User: My target is a response regulatory domain-containing protein from Sorangium cellulosum: MIFVVEDDRGVSEALVEVLLDEGYQVMTAGNGAEALARLREAPTPALIVLDLMMPVMDGYAFRAEQLRTPAIADVPVIVLTAGAAPRATELGHVDILKKPIDLIALLDAVGRYV

The starting design is an antibody Fv: VH: DVQLQESGPSLVKPSQTLSLTCSVTGDSISNGRWSWIRKFPGNRLEYMGFVAEGDETKYNPSLKSRISITRDTSKNQYYLDLNSVTTEDTATYYCANFAKRYWGQGTLVTVSA VL: DIVLTQSPATLSVTPGNSVSLSCRASQSIITIFHWYQQKSHESPRLLIKYGRLRLSGIPSRFSGSGSGTDFTLSINSVETEDFGMYFCQQFLGGIRTFGGGTKLEIK

How does it sit?

Advisor: Mostly through VL, on a helical surface that mixes acidic and hydrophobic side chains. Numbering is sequential along each chain; binder residues carry VH or VL, and the rest are the target's.

VL Tyr50 lies against Val18, Leu103 and Leu107 and hydrogen-bonds to Glu22. VL Ile32 covers Glu17 and Val18, and VL Phe91 covers Glu17 and Asp21. Salt bridges join VL Lys49 to Glu22, VL Arg52 to Asp102 and VL Arg96 to Asp21. VH Asn31 hydrogen-bonds to Gln25, VH Arg33 meets Leu20, and VH Ala99 meets Asp21.

All structures and effects here are computed, with no experimental confirmation.

User: Do VL threonine 31 to valine and VL histidine 34 to asparagine leave binding intact?

Advisor: No, they impair predicted binding, so the start remains the working design. The original residues only graze Leu103 and Asp21, respectively, and the variant cannot be placed reliably, so contacts don't explain the loss.

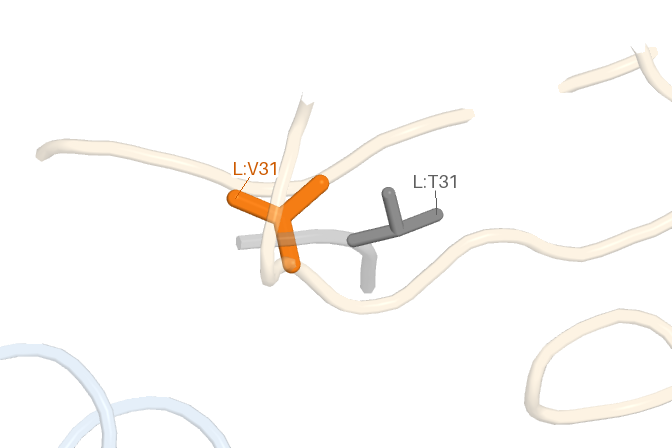
VL threonine 31 to valine, overlaid on the earlier pose, with the old side chain gray, the new orange, and no target residue (otherwise blue) near enough to draw. These views use one predicted model apiece and draw its polar contacts as dashes; the text goes by what most predictions agree on, which may be fewer bonds.

User: With VL tyrosine 50 to proline, leucine 92 to alanine and glycine 93 to proline, would the complex be more or less stable?

Advisor: Far less stable, the prediction says, with no dependable pose. Proline cannot reproduce VL Tyr50's aromatic packing or its hydrogen bond to Glu22, and two new prolines may also distort the loops.

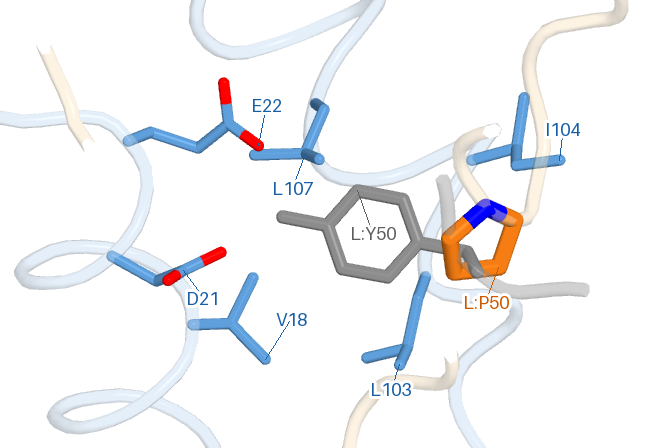
VL tyrosine 50 to proline, overlaid on the earlier pose near target Val18, Glu22, Leu103 and Leu107.

User: Would it bind better or worse after VL tyrosine 50 to glycine, phenylalanine 91 to leucine and leucine 92 to tyrosine?

Advisor: Worse, by prediction, and its placement is uncertain. Removing the rings over Val18 and Asp21 probably costs packing, while the new tyrosine goes where there was no steady contact.

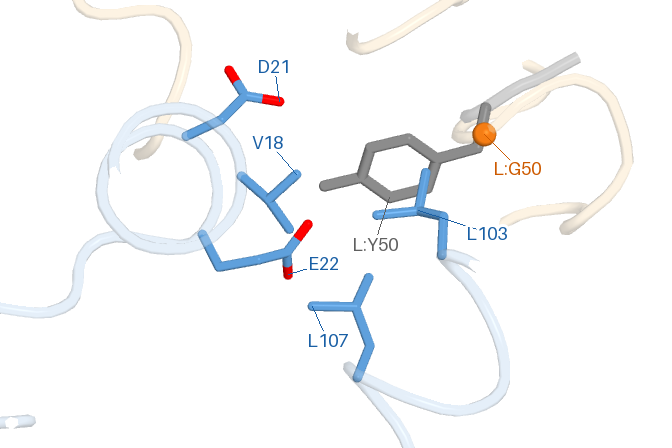
VL tyrosine 50 to glycine, near target Val18, Glu22, Leu103 and Leu107.

User: Does binding survive VL isoleucine 32 to leucine and phenylalanine 91 to tryptophan?

Advisor: Yes, and it is predicted to improve, making this the working design. VL Leu32 keeps Glu17 and Val18 and also reaches Ala14 and Leu103. VL Trp91 still covers Glu17 and Asp21, and its ring NH can account for a new hydrogen bond to the Glu17 backbone. VL Leu92 gains contact with Ala14. Either mutation could supply the benefit.

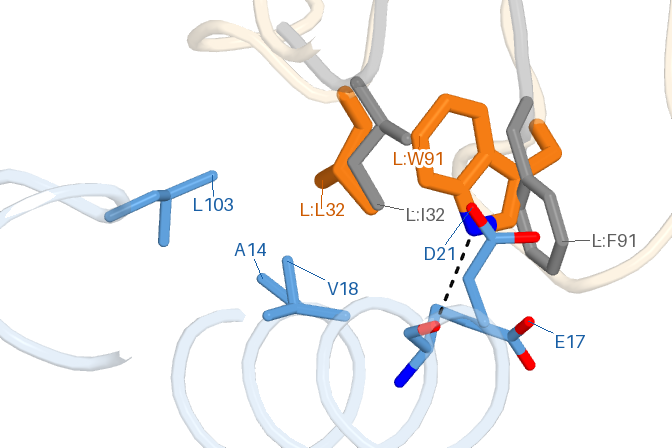
VL isoleucine 32 to leucine and phenylalanine 91 to tryptophan, near target Ala14, Glu17, Asp21 and Leu103.

User: How stable is the complex with VH asparagine 31 to isoleucine, VH glycine 54 to lysine and VL tryptophan 91 to phenylalanine?

Advisor: More stable, as modelled, and all three enter the working design. Contacts don't explain why: VH position 31 just brushes Gln25 before and after, VH position 54 has no lasting contact, and VL Phe91 keeps the packing but gives up the backbone bond. The added positive charge might suit this acidic target.

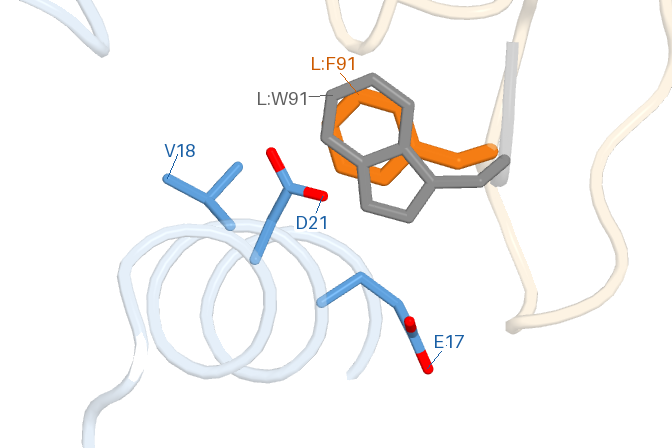
VL tryptophan 91 to phenylalanine, near target Glu17, Val18 and Asp21.

User: Is binding better or worse after VL leucine 32 to arginine and tyrosine 50 to leucine?

Advisor: Much worse, as computed. VL Arg32 keeps Ala14 and Val18 but loses Leu103, and brings a charge to a nonpolar patch. VL Leu50 touches Leu103, Ile104 and Leu107 but loses Val18 and the Glu22 hydrogen bond. New contacts with Glu13 apparently cannot compensate.

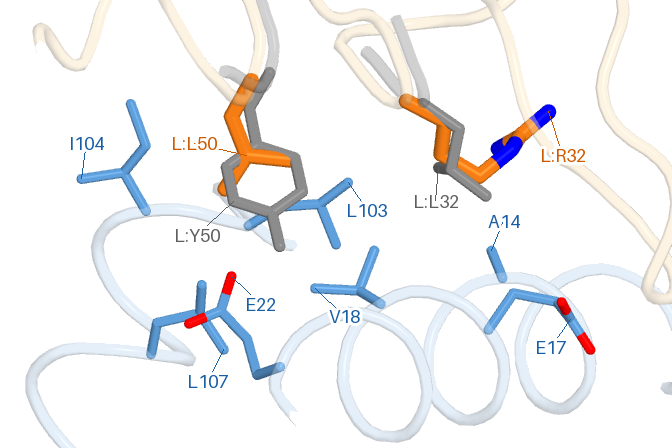
VL tyrosine 50 to leucine and leucine 32 to arginine, near target Ala14, Val18, Glu22 and Leu103.

User: Do VH isoleucine 31 to proline, VL tyrosine 50 to valine and VL glycine 94 to threonine preserve binding?

Advisor: No, predicted binding falls sharply, and no convincing pose emerges. Of the replaced residues, only VL Tyr50 makes substantial contact, and valine has neither its reach nor its hydroxyl. The other mutations may alter loop shape.

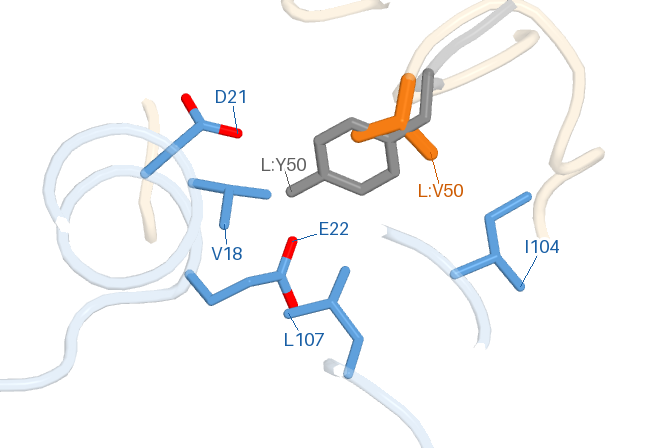
VL tyrosine 50 to valine, near target Val18, Glu22, Ile104 and Leu107.

User: Would VL phenylalanine 91 to glycine and glycine 94 to threonine make the complex more or less stable?

Advisor: Much less stable in the model. Neither new residue holds a contact. The ring's packing against Glu17 and Asp21 disappears, as does the working design's hydrogen bond from VL His34 to Asp21, suggesting that the ring also supports its neighbours.

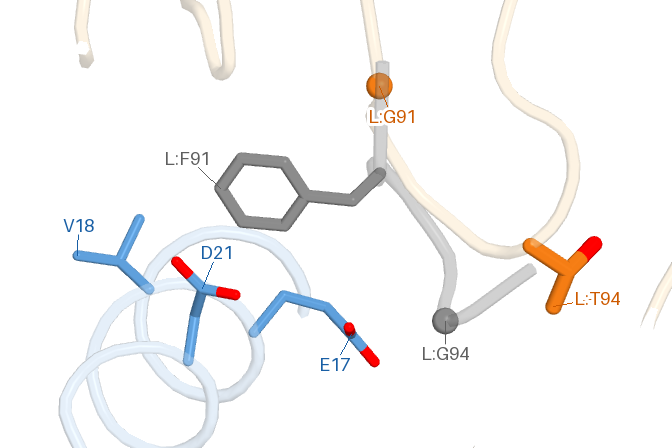
VL phenylalanine 91 to glycine and glycine 94 to threonine, near target Glu17, Val18 and Asp21.

User: Better or worse with VL tyrosine 50 to tryptophan, phenylalanine 91 to valine and glycine 94 to threonine?

Advisor: Far worse binding is expected. VL Trp50 retains hydrophobic packing and the Glu22 hydrogen bond, so the trouble may lie elsewhere. VL Val91 loses Asp21 and, like VL Thr94, only skims Glu17, while VL Leu92 leaves Ala14.

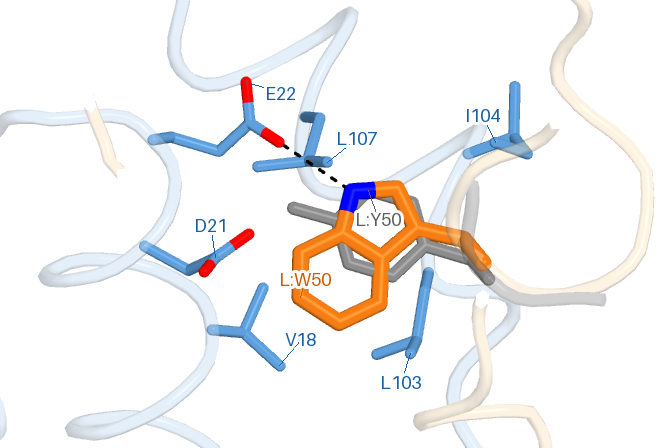
VL tyrosine 50 to tryptophan, near target Val18, Asp21, Glu22 and Leu107.

User: Do VH isoleucine 31 to asparagine and VL isoleucine 29 to valine leave binding intact?

Advisor: Yes, essentially untouched in the prediction, and the working design stays as it is. VH Asn31 regains the Gln25 hydrogen bond, perhaps worth little where water competes for it. VL position 29 has no steady contact either way.

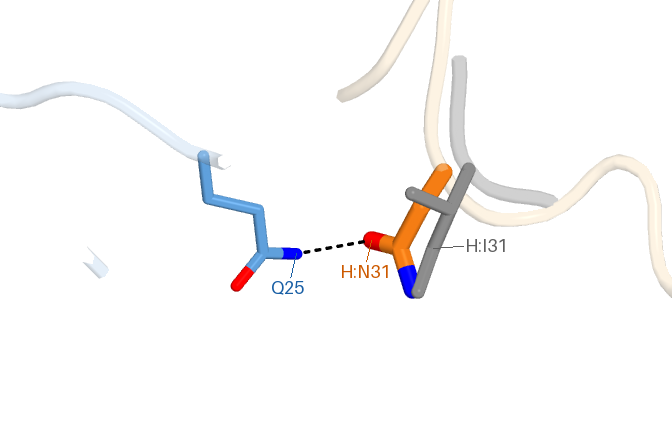
VH isoleucine 31 to asparagine, near target Gln25.

User: What happens to the complex's stability with VL tyrosine 50 to glutamate and glycine 93 to leucine?

Advisor: It is predicted to drop steeply, leaving no trustworthy pose. Glutamate would put a negative charge beside Glu22 and remove the ring from the hydrophobic patch. Replacing VL Gly93, which only grazes Glu17, may add strain.

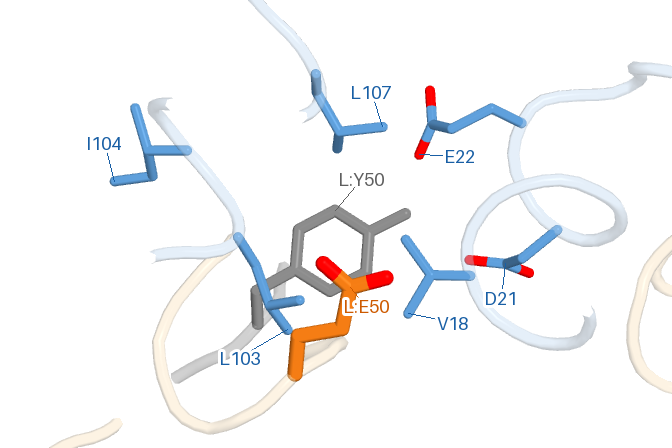
VL tyrosine 50 to glutamate, near target Val18, Asp21, Glu22 and Leu107.

User: Would it bind better or worse after VH alanine 99 to serine, VL arginine 52 to glutamate and VL arginine 96 to isoleucine?

Advisor: Far worse, as modelled. VH Ser99 still meets Asp21 and VL Glu52 still meets Ile104, but the arginines' salt bridges to Asp102 and Asp21 are gone. That is the likely cost, even though VH Arg101 and VL Tyr50 form new bonds to Asp21.

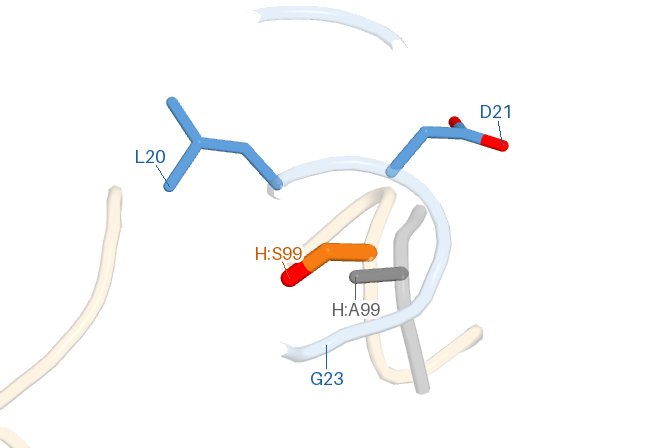
VH alanine 99 to serine, near target Leu20, Asp21 and Gly23.

User: Does binding withstand VH arginine 33 to asparagine, VL tyrosine 50 to arginine and VL phenylalanine 91 to leucine?

Advisor: No, predicted binding is badly impaired, and the antibody sits differently. VH position 33 trades the working design's salt bridge with Glu17 for contacts with Glu13 and the Arg9 backbone. VL Arg50 pairs with Glu22 but leaves Val18, and VL Leu91 moves to Ala14. No single cause can be separated out.

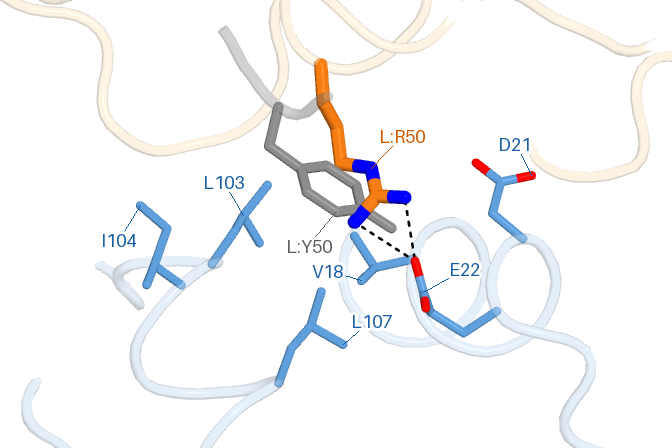
VL tyrosine 50 to arginine, near target Val18, Glu22 and Leu103.

User: Is the complex more or less stable with VL leucine 32 to tryptophan and arginine 52 to phenylalanine?

Advisor: Far less stable, by calculation, with the pose unresolved. Tryptophan may be too bulky for the space by Ala14, Val18 and Leu103, and phenylalanine cannot form the Asp102 salt bridge.

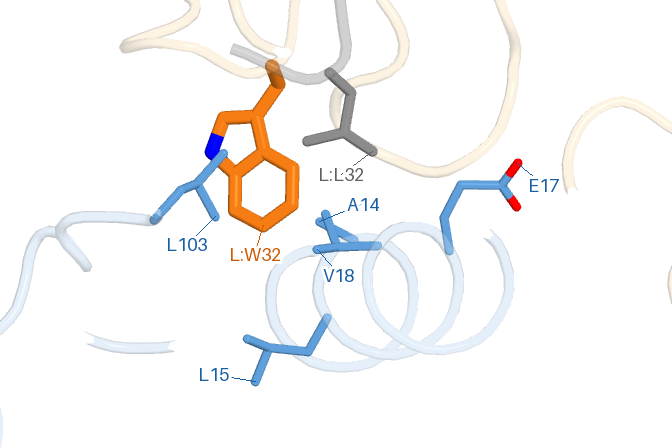
VL leucine 32 to tryptophan, near target Ala14, Val18 and Leu103.

User: Better or worse after VH serine 30 to threonine, VL isoleucine 30 to aspartate and VL threonine 31 to isoleucine?

Advisor: Neither; predicted binding is similar, and the working design is unchanged. VL Asp30 now rests on Leu103 and VL Ile31 on Leu103 and Ile104, whereas their predecessors hardly reach the target. VL Arg52 loses its Asp102 salt bridge, possibly cancelling the gain. VH position 30 remains uninvolved.

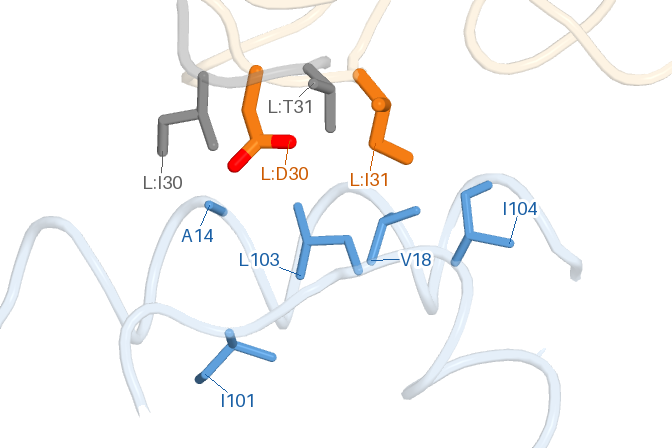
VL threonine 31 to isoleucine and isoleucine 30 to aspartate, near target Ala14, Leu103 and Ile104.

User: Do VH alanine 99 to histidine and VL phenylalanine 91 to tyrosine leave binding intact?

Advisor: No, computed binding is much weaker. VH His99 adds contacts with Glu17 and Leu20, but VL Tyr91 no longer covers Asp21, and VL His34 loses its hydrogen bond there. Although Asp21 finds other partners, two enlarged side chains may crowd this spot.

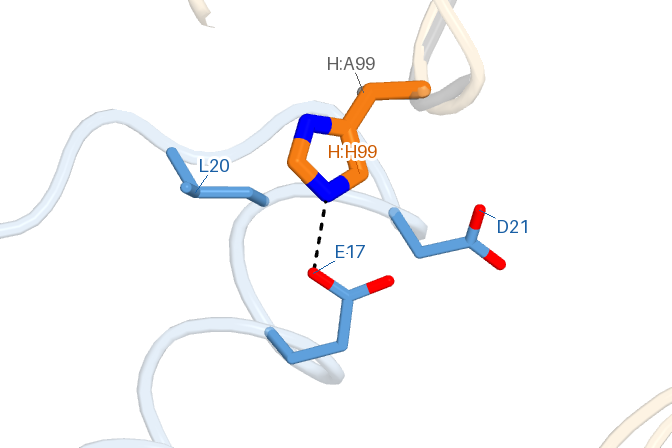
VH alanine 99 to histidine, with the old binder overlaid on the new pose, near target Glu17, Leu20 and Asp21.

User: Would VL lysine 49 to serine and arginine 52 to tyrosine give a more or less stable complex?

Advisor: A far less stable one is predicted. VL Tyr52 keeps the Ile104 contact, but the salt bridges to Glu22 and Asp102 both vanish, suggesting that packing alone cannot replace charge pairing.

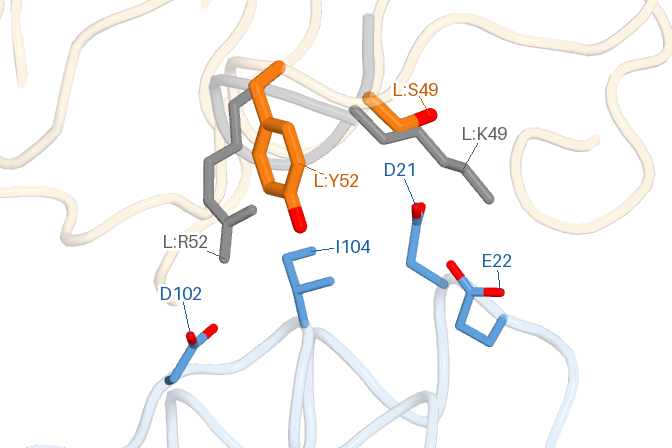
VL arginine 52 to tyrosine and lysine 49 to serine, near target Glu22, Asp102 and Ile104.

User: Which design is best overall?

Advisor: The working design, which differs from the start by VH asparagine 31 to isoleucine, VH glycine 54 to lysine and VL isoleucine 32 to leucine. Its predicted binding is far better, with moderate confidence in the interface.

Its sequence is: VH: DVQLQESGPSLVKPSQTLSLTCSVTGDSISIGRWSWIRKFPGNRLEYMGFVAEKDETKYNPSLKSRISITRDTSKNQYYLDLNSVTTEDTATYYCANFAKRYWGQGTLVTVSA VL: DIVLTQSPATLSVTPGNSVSLSCRASQSIITLFHWYQQKSHESPRLLIKYGRLRLSGIPSRFSGSGSGTDFTLSINSVETEDFGMYFCQQFLGGIRTFGGGTKLEIK

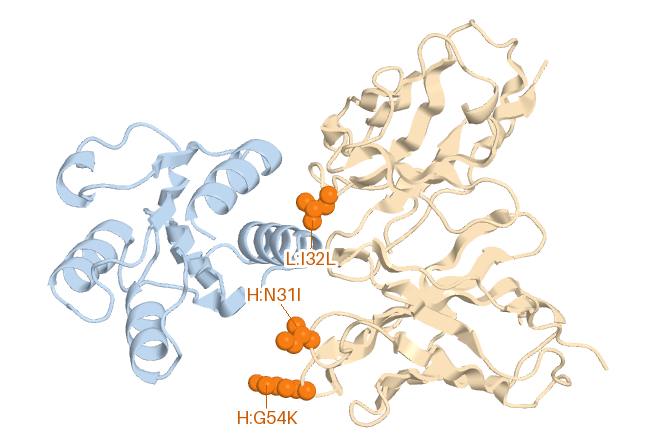
The final complex, with the target pale blue, the binder pale orange and side chains that differ from the start as orange spheres.

User: What does this target want from a binder?

Advisor: The predictions favor hydrophobic packing bordered by positive charge. That means leucine at VL 32 against Ala14, Val18 and Leu103; tyrosine at VL 50, covering Val18, Ile104 and Leu107 while bonding to Glu22; and phenylalanine, or possibly tryptophan, at VL 91 over Glu17 and Asp21. Around them, VH Arg33, VL Lys49, VL Arg52 and VL Arg96 pair with Glu17, Glu22, Asp102 and Asp21, respectively, and VL His34 hydrogen-bonds to Asp21.

They disfavor replacing VL Tyr50, shrinking VL Phe91, putting arginine or tryptophan at VL 32, removing the positive charges, and enlarging VH Ala99 alongside a tyrosine at VL 91. Because every design combines mutations, each single-position preference remains an inference.